Student: How does a nanobody grip a surface where aromatic rings sit among charged side chains, along a helix and a neighbouring strand? That is the problem at this site on small ribosomal subunit protein uS8.

The target is: MNLSDPVANMLTSIRNANMRGYKTVIFPYSVFKWQICKKLVGNNFLSQCWYDDKNRNIKVDIKYANQNSRIHQIKKISKPSQHIHWQVAELKKNCRGRGFYFISTPFGLLTHREALAKNQGGKIIFFIS

The starting nanobody, numbered sequentially along its chain, is: QVQLVESGGGLVQAGGSLRLSCAASRRTFRGLTMAWFRQAPGKEREFVAKISDDGDSTTYGDSVKGRFTISRDNAEYLVYLQMDSLKPEDTAVYYCAATRLYGDFTGEEYFQYWGQGTQVTVSS

Tutor: Every structure and outcome here is computed, so even plausible binding effects remain unmeasured. Initially, the binder's CDR2 aspartates D53, D54 and D56 form salt bridges with target K38. In CDR3, L101 lies against target Q48 and W50, while Y102 meets target W34, K38, V41 and C49, making a backbone hydrogen bond with C49.

Student: What does R30Y/D54Y do to the binder?

Tutor: It comes out behind in the prediction. Binder R30 originally rests on target Y51, near the like charge of target R56. The variant has no reliable pose, so losing D54's salt bridge is only a possible cause.

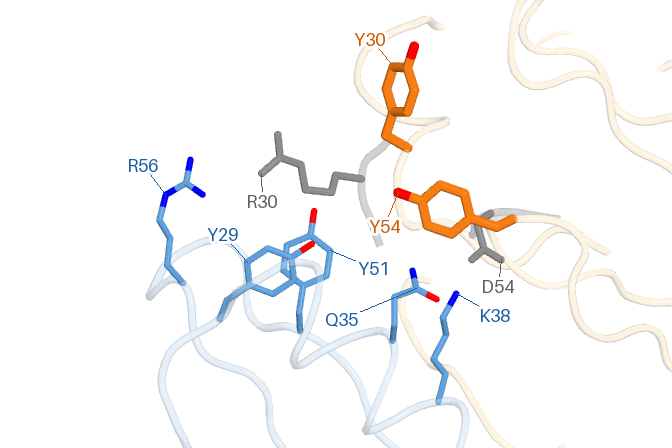
R30Y/D54Y near target Y51, R56 and K38, with old side chains gray, new ones orange and target residues blue. Throughout, dashed lines are the polar contacts of just the one model drawn; the text follows the consensus of the predictions, so the two can differ.

Student: And R30A/R100G/G103A?

Tutor: This falls behind the start too. Besides removing R30, it alters two CDR3 residues that only graze the target. With its placement uncertain, the contacts cannot explain why.

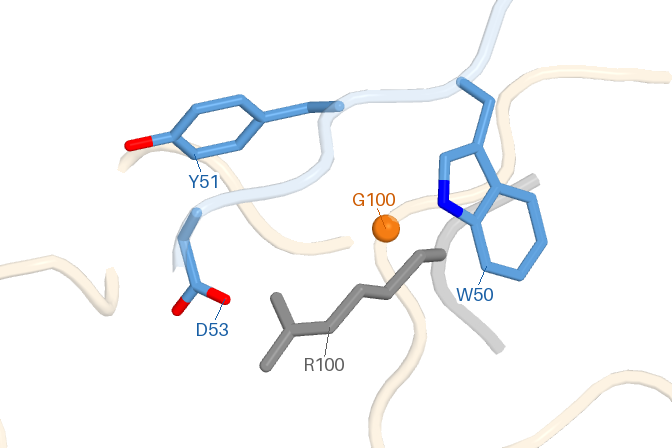
R100G beside target W50, Y51 and D53.

Student: What about L101F/Y102R/G103D?

Tutor: The prediction puts it far behind, without a dependable pose. Arginine may be a poor replacement for a ring that lies against target W34 and V41, but the substitutions cannot be separated.

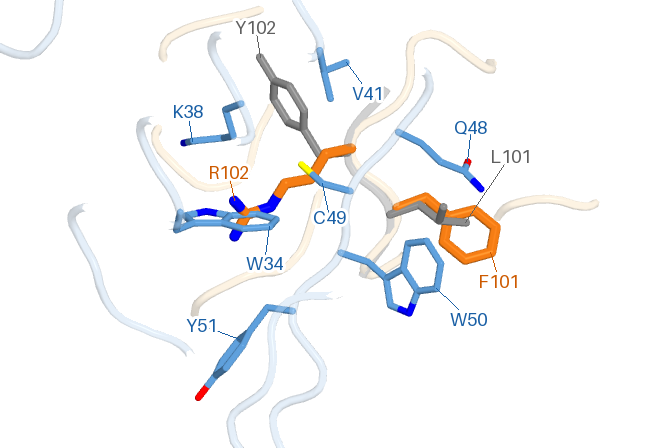
Y102R and L101F laid onto the earlier design's pose, near target W34, V41, Q48 and W50.

Student: How does D54S/Y102N fare?

Tutor: Far behind, again with no settled pose, so the start remains our template, the design each variant builds on. Both a charge partner for target K38 and a broad aromatic surface are removed, and either could matter.

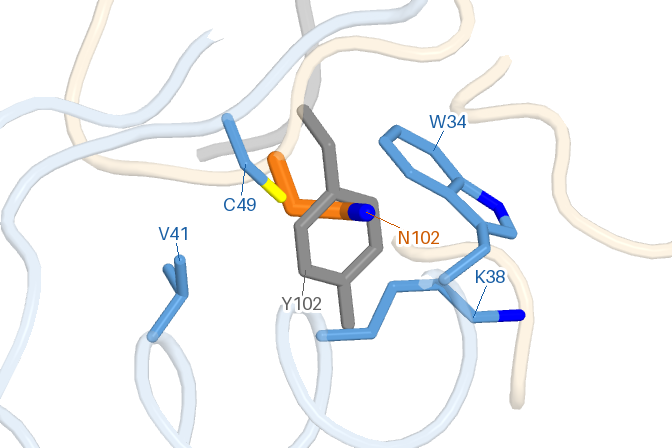
Y102N among target W34, K38, V41 and C49.

Student: What happens with G31L/L101R?

Tutor: It comes out ahead in the prediction and becomes the template. In CDR1, leucine covers target Y51, which glycine only brushed. Binder R101 keeps the packing against target W50 and adds a hydrogen bond to Q48. Meanwhile, binder R100 gains a salt bridge with target D53, and binder R30 leaves Y51.

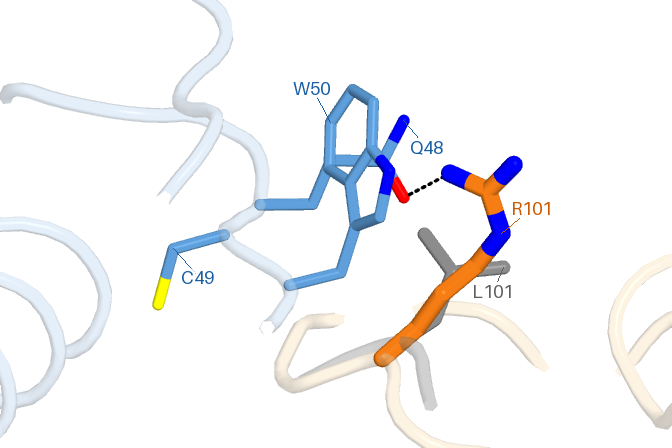
L101R beside target Q48, C49 and W50.

Student: And G103S alone?

Tutor: That moves ahead and is kept. Glycine skims target V41, S47 and Q48, whereas serine settles against Q48. A small polar side chain plausibly fills spare room beside that amide.

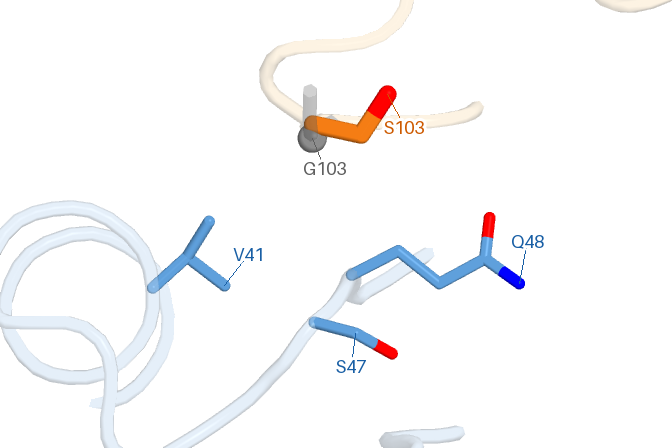
G103S near target V41, S47 and Q48.

Student: What comes of T28L/R100L?

Tutor: It comes out far ahead, giving a new template. Binder T28 had no lasting contact, but L28 lies against target Y51 and D53. L100 packs against Y51 too and hydrogen-bonds with it, backbone to backbone. Binder R27 takes over R100's salt bridge to target D53, and binder L31 now reaches target Y29 and W34. The leucines appear to build a nonpolar cluster around Y51 while the charge pairing survives.

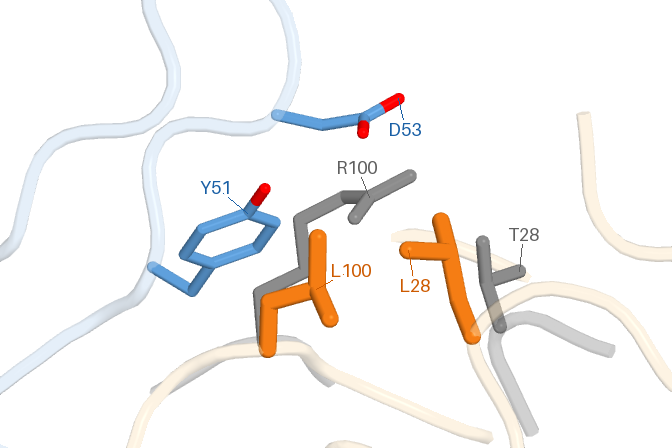
R100L and T28L beside target Y51 and D53.

Student: Where does L100M/Y102W land?

Tutor: Far behind the template. Methionine retains leucine's contacts, but tryptophan loses tyrosine's contact with target W34, and binder L28 slips off target Y51. Both backbone bonds persist, which suggests that side-chain fit is the trouble.

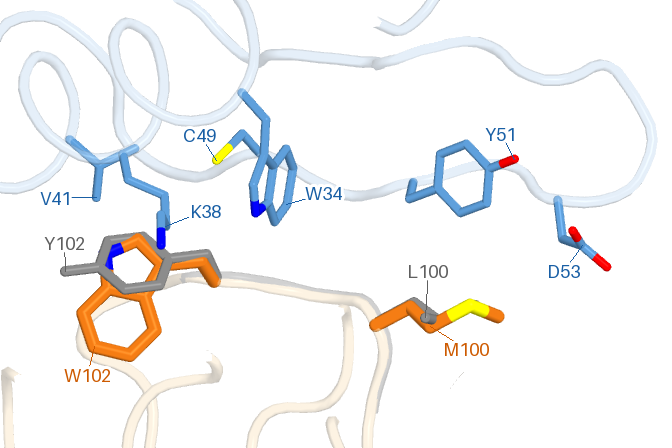
Y102W and L100M with target W34, K38, V41, C49 and Y51.

Student: How about L31Y/R101K/F105Y?

Tutor: It comes out behind. Binder Y31 misses target W34, K101 lacks arginine's hydrogen bond to target Q48, and position 105 stays marginal. Binder L28 and L100 also stop packing against target Y51, perhaps because the larger ring at 31 disturbs the cluster.

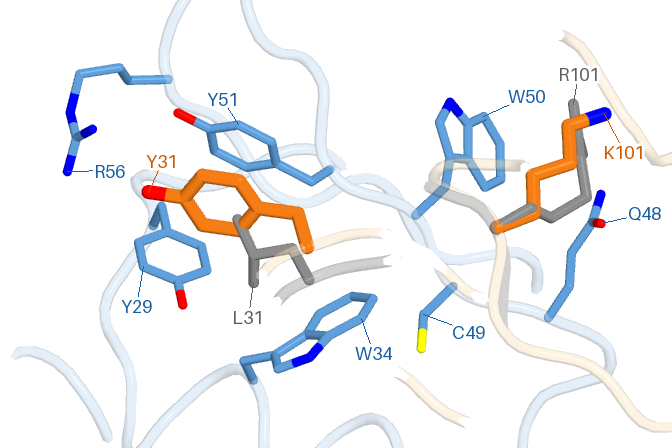
L31Y and R101K near target Y29, W34, Q48, W50 and Y51.

Student: And S57V/R101Y/S103N?

Tutor: The prediction places it ahead, and all three carry forward. Binder Y101 lies against target Q48 and W50. It gives up arginine's hydrogen bond to Q48, but N103 supplies one while keeping serine's packing. A ring for packing and an amide for bonding may divide the work better. Position 57 makes no stable contact either way.

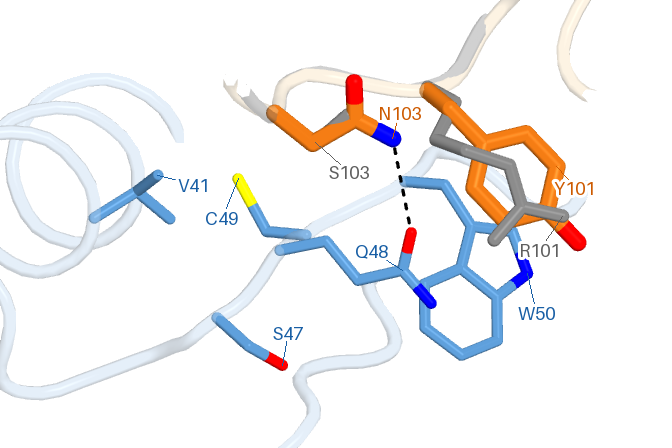
R101Y and S103N beside target Q48 and W50.

Student: What does L28I/L31A do?

Tutor: It drops far behind. Binder I28 leaves target Y51 and only grazes target D53, while A31 keeps Y51 but cannot reach Y29 or W34. Binder R27's salt bridge goes too, as do L100's packing and backbone bond. These contacts seem to depend on each other, so side-chain length and branching may matter beyond one position.

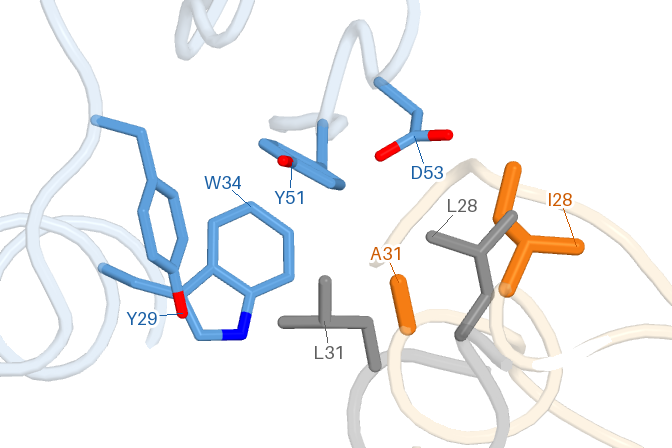
L31A and L28I with target Y29, W34, Y51 and D53.

Student: What about R27Y/D54W?

Tutor: This variant comes out behind. Binder Y27 trades the salt bridge with target D53 for a hydrogen bond. W54 trades the one with target K38 for packing against V31, Q35 and K38. Binder L100 also loses its hold on target Y51. The added surface apparently fails to repay those losses.

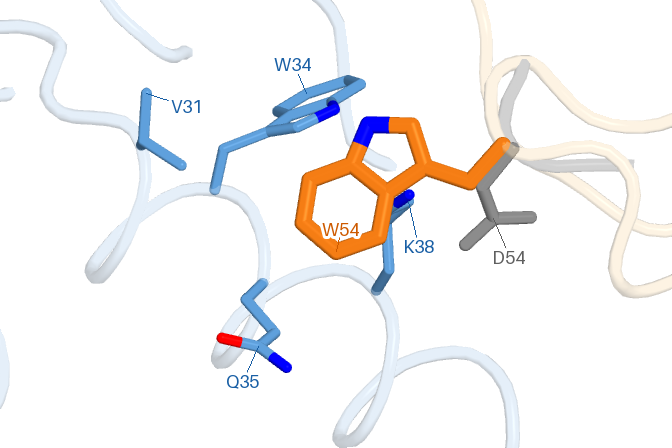
D54W beside target V31, W34, Q35 and K38.

Student: And D53Q/D54Q in the binder?

Tutor: It ends up far behind in the prediction. Both aspartates pair with target K38, and binder D53 also hydrogen-bonds to target W34. The glutamines make only glancing contact, which suggests that polarity without negative charge is insufficient here.

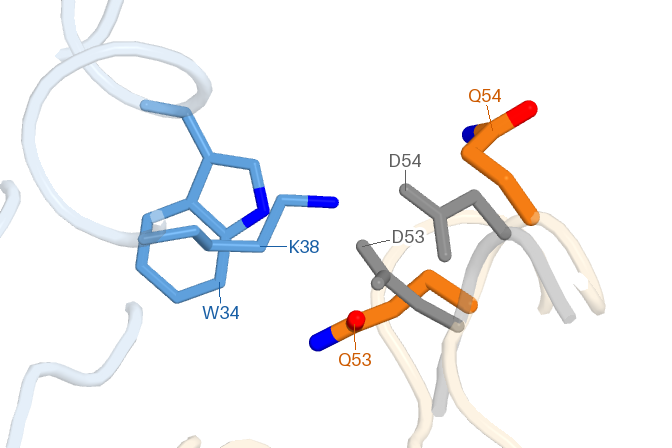
D53Q/D54Q near target W34 and K38.

Student: How does Y101V/Y102M compare?

Tutor: It trails far behind. Valine keeps target W50 but loses Q48. Methionine keeps target K38 and the backbone bond, but no longer packs against W34, V41 or C49. The flat rings probably span surfaces that these replacements cannot.

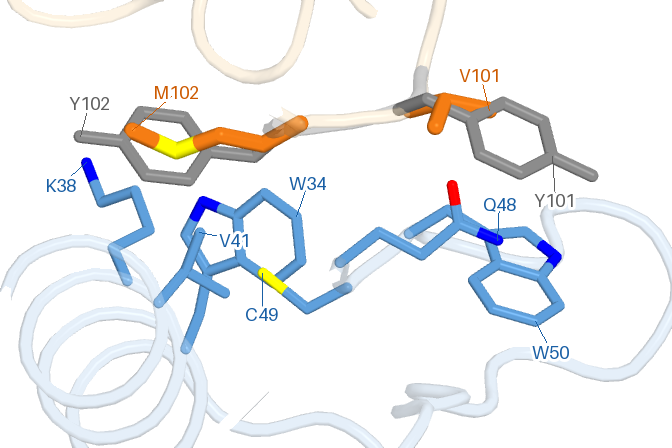
Y102M and Y101V with target W34, K38, V41, Q48 and W50.

Student: What happens with Y101R/Y102E/F105Y?

Tutor: That also comes out far behind. Binder R101 regains its hydrogen bond to target Q48, Y105 has no consistent contact, and E102 loses target W34 and V41. Since earlier templates accommodate R101, glutamate is the likelier cause: even beside target K38, a carboxylate may not compensate for lost nonpolar contact.

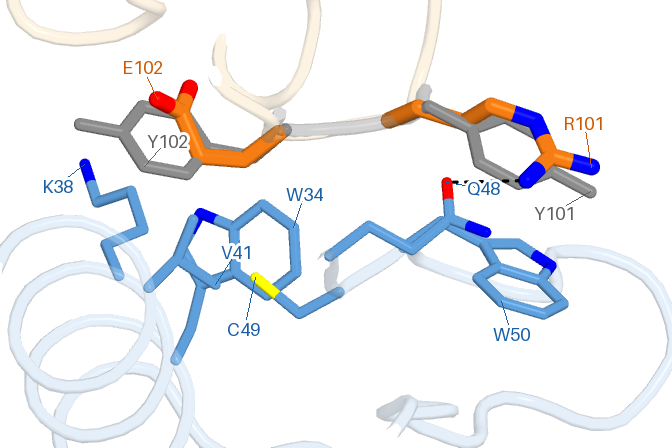
Y102E and Y101R near target W34, K38, V41, Q48 and W50.

Student: And L100V/Y102D?

Tutor: The prediction leaves it far behind. It shortens the binder side chains that meet target Y51 and the helix, but no trustworthy pose shows which contacts survive.

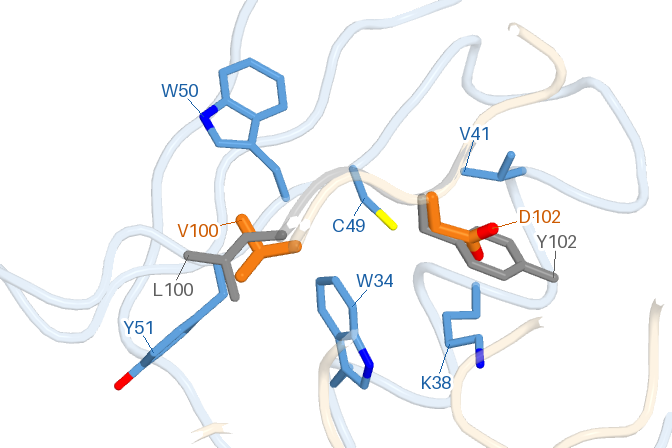
Y102D and L100V with target W34, V41, C49 and Y51.

Student: Which design is best overall?

Tutor: The template carrying T28L/G31L/S57V/R100L/L101Y/G103N, which comes out far ahead of the start and has a confidently predicted interface.

Its sequence is: QVQLVESGGGLVQAGGSLRLSCAASRRLFRLLTMAWFRQAPGKEREFVAKISDDGDVTTYGDSVKGRFTISRDNAEYLVYLQMDSLKPEDTAVYYCAATLYYNDFTGEEYFQYWGQGTQVTVSS

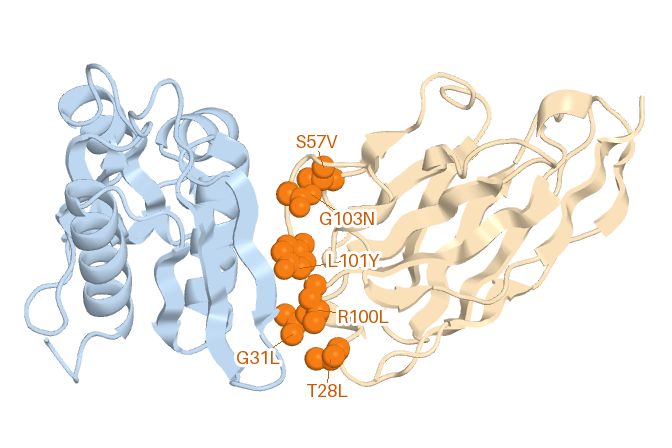
The whole final complex, with the target pale blue, the binder pale orange and side chains that differ from the start as orange spheres.

Student: So what does this target want from a binder?

Tutor: The predictions favor leucines at binder positions 28, 31 and 100 around target Y51, with backbone bonds from 100 and 102 to the target strand. They favor tyrosine at 101 against target Q48 and W50, a compact polar residue such as asparagine at 103 beside Q48, and tyrosine at 102 spanning helix and strand. Opposite charges complete the interface: binder R27 for target D53, and binder D53 and D54 for target K38.

They argue against neutralizing those aspartates, reshaping the leucine cluster or replacing Y102, since every variant lacking that tyrosine falls far behind. Only G103S appears alone, however, so the other preferences are inferred from grouped substitutions.